# Mutating a minibinder against a MerR family regulator

The target is a MerR family DNA-binding transcriptional regulator from Actinomycetes.

Target sequence: MGGTLLDISEVAERSGLTASALRFYERRELISPAGRNGLRRIYRPDVLDRLALISCARSAGFTIAEIAGFLRATPGDDALRARMADKARALEEDIARLTRMRDSLHHASTCTHTPLVECPHFKTTLRDPRQLGDAEPE

Starting binder: SRELRRAMYRSGIRFLREYGDLLTARQAKDMIDFFLALDFGDDDYEDDEADAEFEQFVDLAEAIQAR

Modelled complex:
Amino acid sequence: MGGTLLDISEVAERSGLTASALRFYERRELISPAGRNGLRRIYRPDVLDRLALISCARSAGFTIAEIAGFLRATPGDDALRARMADKARALEEDIARLTRMRDSLHHASTCTHTPLVECPHFKTTLRDPRQLGDAEPE
Amino acid sequence: SRELRRAMYRSGIRFLREYGDLLTARQAKDMIDFFLALDFGDDDYEDDEADAEFEQFVDLAEAIQAR
């Protein structure tokens, strides 16, 4: 894990973010450059770990404002803890739904019914109240 | 292009002001992701006005996302 400093173009390439996104994250204090080489920002390599954390949190549904608070949080911030618990609960619900979908697709891939929509497992998944009917928006 | 970046951010802001009430939280987040991923070709060029406009766009979109 070398300590070689990275310029903004290298960080963008390795993180998959644009330089504009990196400047925005800096303005919102989610990351900090180590300095500048001329006009170019340079960073310590651990900025990549920070960017991966930010990307993960955004994928989980946190806003950028929430992530900024999270990065500064102390253990005593009860409002932030409650928001984290709510996000975790929402993710648990998503995991359960995706698990049922995975199981249904797995059974459909091995099912001998013709047509596949007559497979009992597939029908059971469609009738789950938490999986809304055909009229639900996409 | 500097002019294209500013135009895109301003269009995004106008869209959110006119139609933001019709967006879901998911759609608001997707708009942020779309603009974060835009590559304008001169990314190392600093443009304080464009950067401020993007911050304004994100603030509007996250207000929708957090409703």
């Amino acid at each position: 894990m070398g300590g070689t400093l990275l310029d903004i173009s290298e960080v963008a390439e390795r993180s998959g973010l644009t330089a504009s996104a990196l400047r925005f994250y800096e303005r919102r204090e989610l990351i900090s450059p180590a300095g500048r080489n001329g006009l170019r920002r340079i960073y310590r390599p651990d900025v990549l770990d920070r960017l991966a954390l930010i990307s993960c949190a955004r994928s989980a549904g946190f806003t950028i404002a929430e992530i900024a608070g999270f990065l500064r949080a102390t253990p005593g911030d009860d409002a932030l803890r409650a928001r984290m618990a709510d996000k975790a609960r929402a993710l648990e619900e998503d995991i359960a739904r995706l698990t049922r979908m995975r199981d249904s697709l797995h059974h459909a891939s091995t099912c001998t019914h013709t047509p596949l929509v007559e497979c009992p497992h597939f029908k059971t998944t469609l009738r789950d109240p938490r999986q809304l009917g055909d009229a639900e928006p996409e | 292009s500097r002019e294209l970046r500013r135009a895109m951010y301003r269009s995004g802001i106008r869209f959110l002001r006119e139609y933001g009430d019709l967006l879901t939280a998911r759609q608001a987040k997707d708009m942020i992701d779309f603009f974060l991923a835009l590559d304008f070709g001169d990314d190392d060029y600093e443009d304080d006005e464009a950067d401020a406009e993007f911050e304004q766009f994100v603030d509007l979109a996250e207000a929708i996302q957090a409703r």

All structures and binding effects described here were computed, not measured.

## Helix 3 and the acidic loop

The first variant, F54E, was far less likely to bind than the starting design, by the model. F54, in binder helix 3, had rested against target F24, and with glutamate there the binder could not be placed reliably. Trading an aromatic partner for a charge probably removed a hydrophobic anchor.

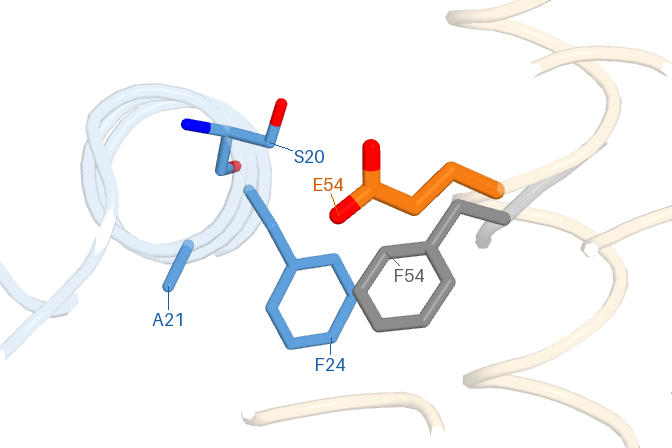
F54E overlaid on the earlier pose near target S20, A21 and F24, with the old side chain gray, the new one orange and target residues blue. These views use one predicted model apiece and draw its polar contacts as dashes; some don't hold up in repeat predictions, and the text doesn't count them.

With D59K, also in helix 3, predicted binding was weaker. Aspartate had formed a salt bridge with target R28, whereas lysine found no lasting partner, and binder E55 lost its backbone hydrogen bond to R28. A positive charge probably suits this arginine-rich patch poorly.

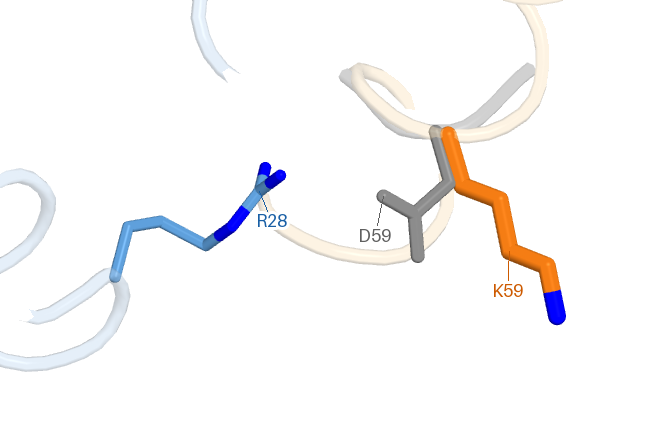
D59K beside target R28.

E55V left predicted binding about the same, so the starting design remained the reference. Valine kept glutamate's contacts with target F24 and R27 but gave up the salt bridges to R27 and R28. Other binder acids may have compensated: D48 and D51 paired with R27, and E62 with R28.

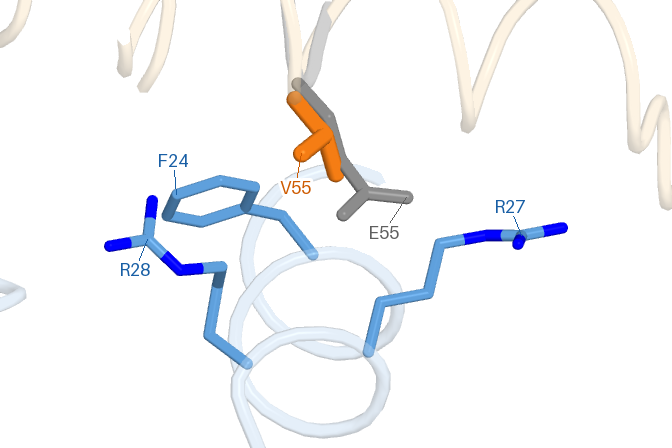
E55V with target F24, R27 and R28.

The loop mutations D43Y/E46K together gave a predicted loss. Tyrosine lay against target A19 and S20 but lacked aspartate's backbone hydrogen bond to target R23. K46 lost the salt bridges that glutamate had made with target R36 and R41. That charge reversal is a plausible cause, though neither mutation was tested alone.

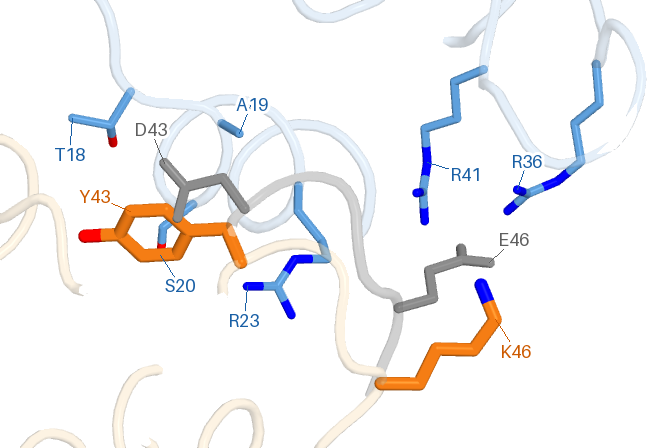
D43Y/E46K with target T18, A19, S20, R23, R36 and R41.

Y45E, in the same loop, produced a predicted gain and became the reference. Tyrosine had only grazed target R23, while E45 hydrogen-bonded to it through the main chain. Elsewhere, binder K29 settled against target R58 and G61, and binder E62 gained a salt bridge to R58. The extra negative charge may suit this basic surface, but the benefit could be indirect.

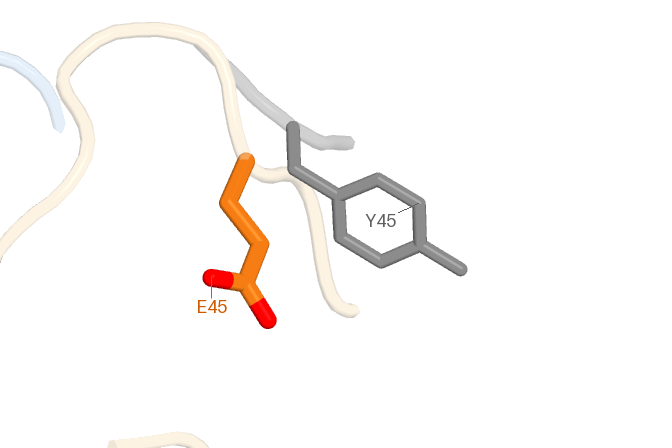
Y45E, with no target residue close enough to be drawn.

## Helix 2 and the contacts around target F24

L36Y, in helix 2, was predicted to bind much more weakly. Leucine had sat against target A21 and F24, its backbone hydrogen-bonded to target T18. Tyrosine kept these contacts and also reached target L17, Y25 and R58, but binder K29 lost touch with target G61 and binder E55 loosened against R28. The larger ring may have wedged the surfaces apart.

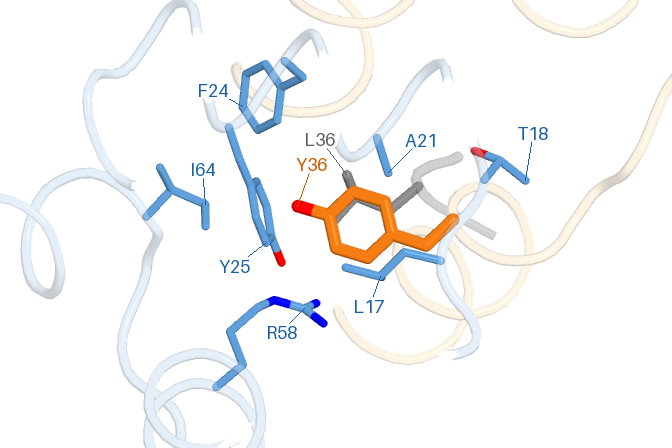
L36Y among target L17, T18, A21, F24, Y25, R58 and I64.

For A52F/E55K in helix 3, the predicted effect was strongly negative. Alanine had been at the fringe of target R27, and phenylalanine found no stable contact. K55 lost the salt bridges to R27 and R28 and only brushed the target. Since valine had been tolerated there, charge repulsion is a likelier explanation than the missing bridges alone, although A52F may have contributed.

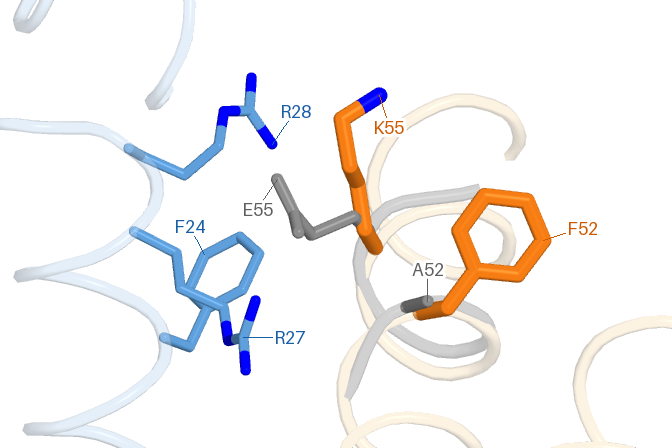
A52F/E55K near target F24, R27 and R28.

L36Y/D39E brought a large predicted loss. Y36 made the same extended contacts as before, again at the expense of binder K29 and E55, while loop residue 39 stayed marginal to target T18. L36Y alone had already been costly, so this variant says little about D39E.

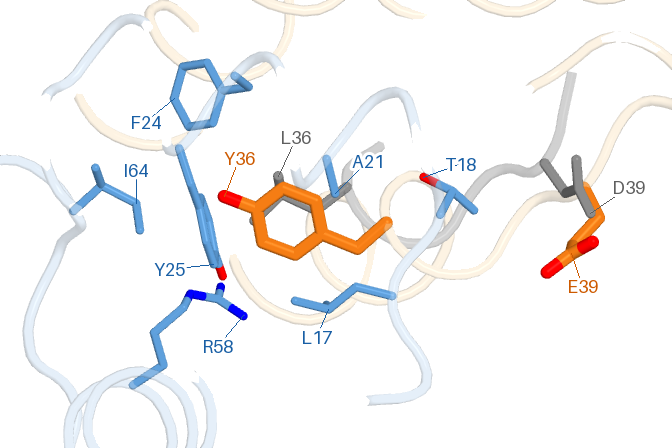
L36Y/D39E with target L17, T18, A21, F24, Y25, R58 and I64.

I32E made binding less likely, by the model. This helix 2 isoleucine had lightly touched target R58. Glutamate formed no salt bridge with that arginine and instead skimmed target I64, while binder E62 lost its own bridge to R58. A charge may be unwelcome so near a hydrophobic side chain.

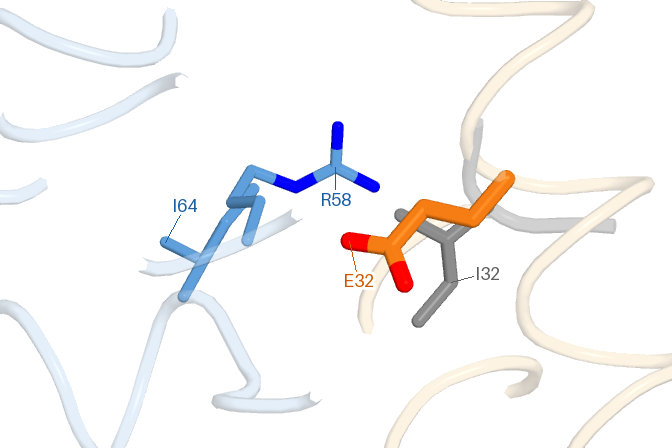
I32E near target R58 and I64.

## The loop along target T18 and A19

L38I made no appreciable difference to predicted binding. Both side chains only skirted target T18, as expected for a peripheral loop position. Binder D43 regained a backbone hydrogen bond to target R23, with no evident benefit.

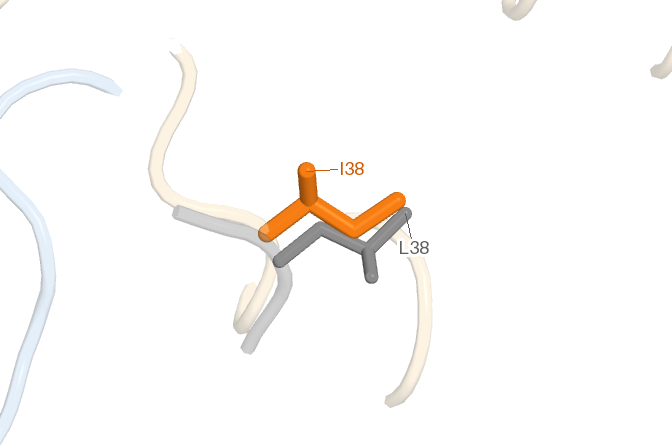
L38I, with no target residue near enough to show.

The predicted effect of L38F was also neutral. The ring reached T18 no better than leucine had, suggesting that extra bulk here has little to engage. The Y45E design remained the reference.

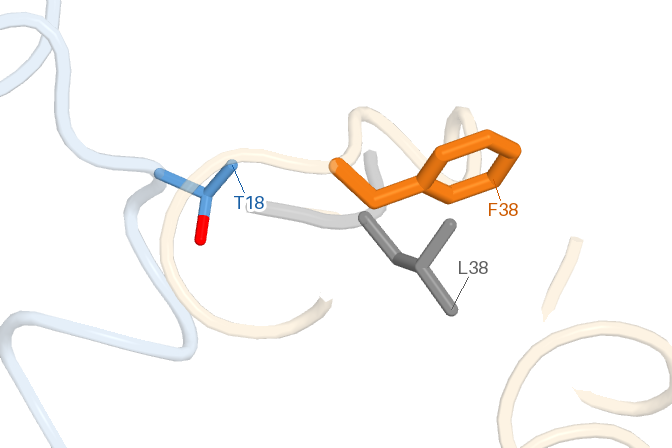
L38F beside target T18.

I32V/D43I was predicted to bind more tightly and became the reference. V32, like isoleucine, had only slight contact with target R58. The visible change was at 43, where aspartate had hovered near target S9, A19 and R23, and isoleucine nestled against I8, S9 and A19.

Binder D39 also closed onto target T18, and binder D42 gained a salt bridge and backbone hydrogen bond with R23. A nonpolar side chain probably suits the patch around I8 and A19, but the two mutations were never separated.

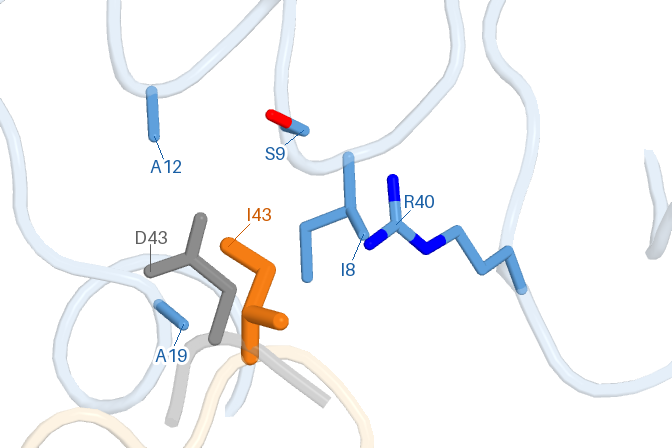
D43I with target I8, S9, A12, A19 and R40.

## The loop and the end of helix 3

With G41P/Q65E, predicted binding was much weaker, and the binder shifted on the target. Neither glycine nor proline at loop position 41 held a contact, but binder D42 let go of target R23 and binder I43 left target I8. In helix 3, E65 lost glutamine's hydrogen bond to the target G61 backbone and most of its contact with T63.

Proline may have distorted the loop, and glutamate cannot donate a hydrogen bond as glutamine's amide does. Either could have been responsible.

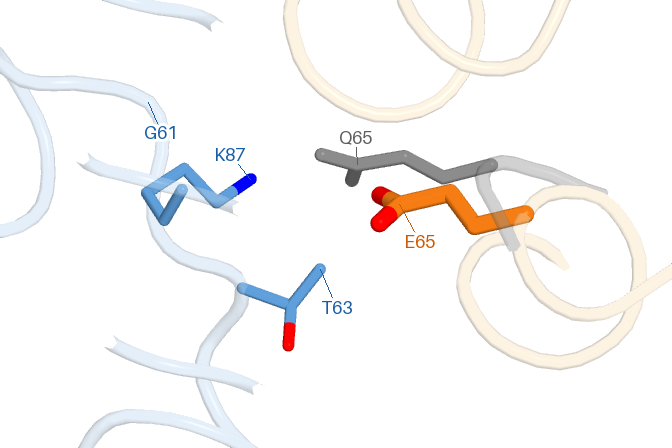
Q65E near target G61, T63 and K87.

D39P caused a large predicted loss. Proline made less contact with target T18 than aspartate had, binder D42 lost its hold on R23, and binder L36 slipped off target F24. This suggests a change in loop shape that spread to the neighbours.

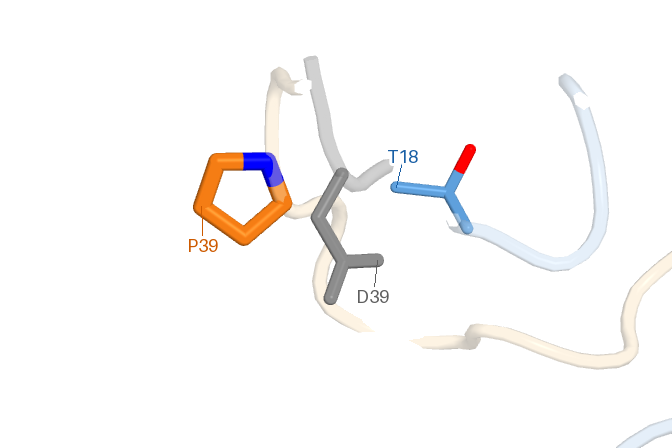
D39P beside target T18.

A66R left the binder about as likely to bind, by the model, and was not kept. Alanine had no regular partner, whereas arginine lay against target T63 and formed a salt bridge with target E66. An exposed ion pair at a helix end may add little because water competes for both charges.

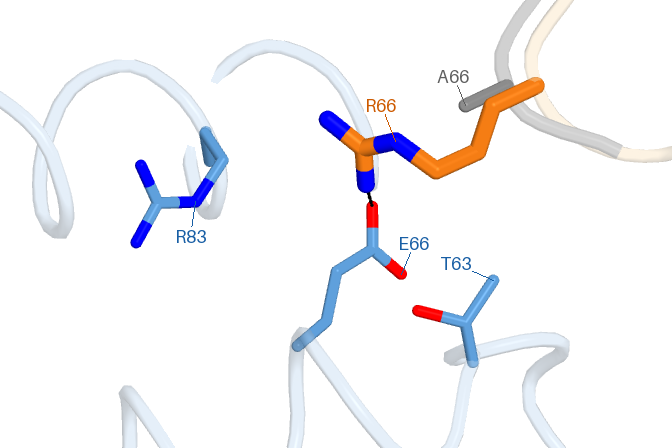
A66R with target T63, E66 and R83.

L38I, tried on the current reference, again left predicted binding essentially unchanged. Both side chains stayed at the margin of target T18 and S20, and binder D39 lost its contact with T18 at no apparent cost.

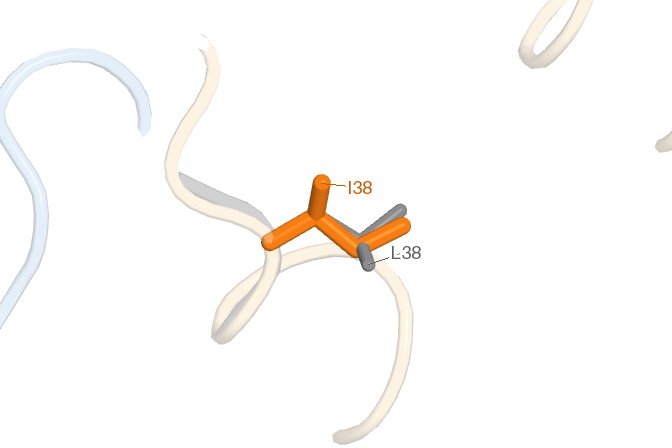
L38I in this background, with no target residue within drawing range.

D39A was predicted to bind far more weakly. Alanine still touched target T18, yet binder D42 lost its bonds to R23 and binder D44 its salt bridge to target R40. Taken with D39P, this suggests that aspartate helps organize the loop or supplies useful negative charge, and that its T18 contact matters less.

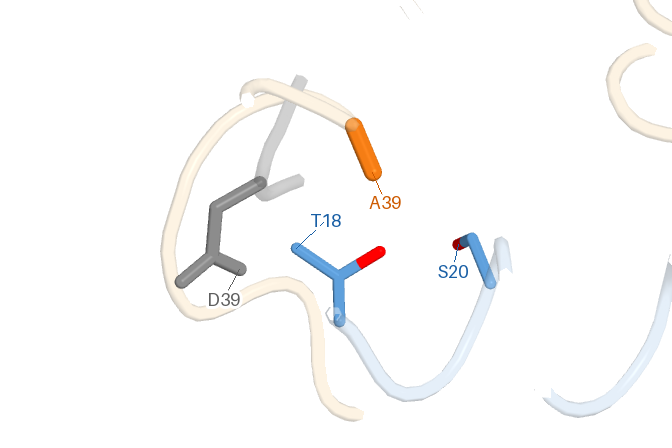
D39A with target T18 and S20.

The predicted effect of E62D, in helix 3, was negative. Aspartate preserved the contact with target T63 and I64 and the hydrogen bonds to the backbone of I64 and A65, but lost the salt bridge to R58. The loop also gave up some contact with T18 and R23. Being one methylene shorter, aspartate probably could not reach both the backbone and the arginine.

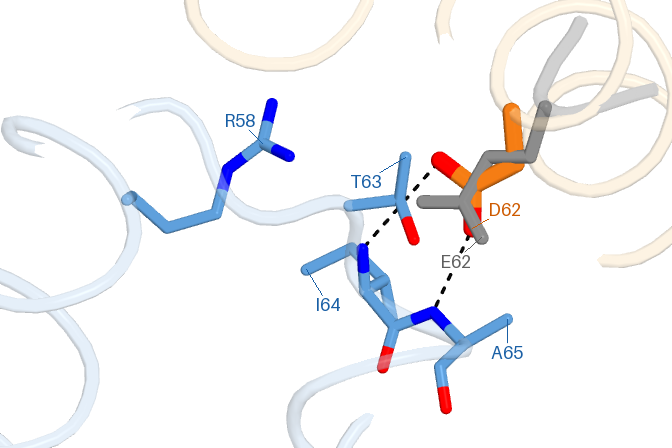
E62D with target R58, T63, I64 and A65.

## The whole interface

The best design carried I32V/D43I/Y45E. It had a confidently modelled interface and stronger predicted binding than the starting design.

Final binder: SRELRRAMYRSGIRFLREYGDLLTARQAKDMVDFFLALDFGDIDEEDDEADAEFEQFVDLAEAIQAR

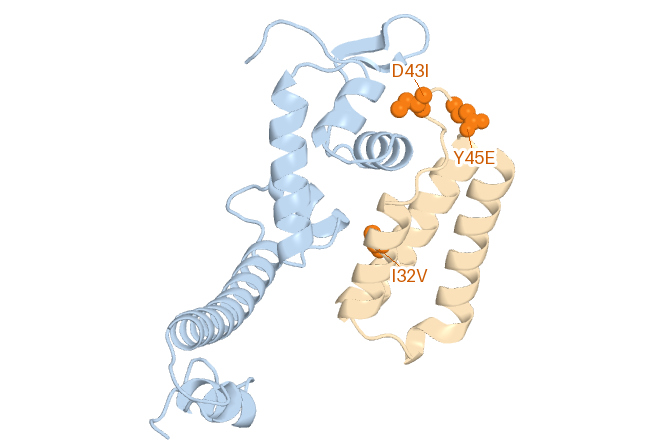
The final complex, with the target pale blue, the binder pale orange and the side chains that differ from the start as orange spheres.

The predictions favor a fitted hydrophobic centre surrounded by acids. Binder L36, F54 and V58 cover target F24, with an aromatic ring preferred to a charge at 54 and leucine preferred to tyrosine at 36. I43 adds a nonpolar contact near target I8 and A19, though its gain came jointly with I32V.

Around that centre, binder acids meet target arginines: D42 and D51 pair with R23, D44 with R40, E46 with R36 and R41, E55 with R27 and R28, D59 with R28, and D33 and E62 with R58. The models favor glutamate's reach at 62, aspartate at 39, and glutamate over tyrosine at 45, even though E45 ended with no firm contact. Binder Q65 hydrogen-bonds to the target backbone and is best retained. Positions 38 and 66 tolerated the changes tried, and 55 accepted valine.

The predictions argue against lysine facing the arginines, glutamate at 32 or 54, and proline in the loop, although K46, K55 and P41 were each tested only alongside another mutation. Extra contacts alone were no guide to predicted binding: Y36 touched more of the target than leucine and fared far worse.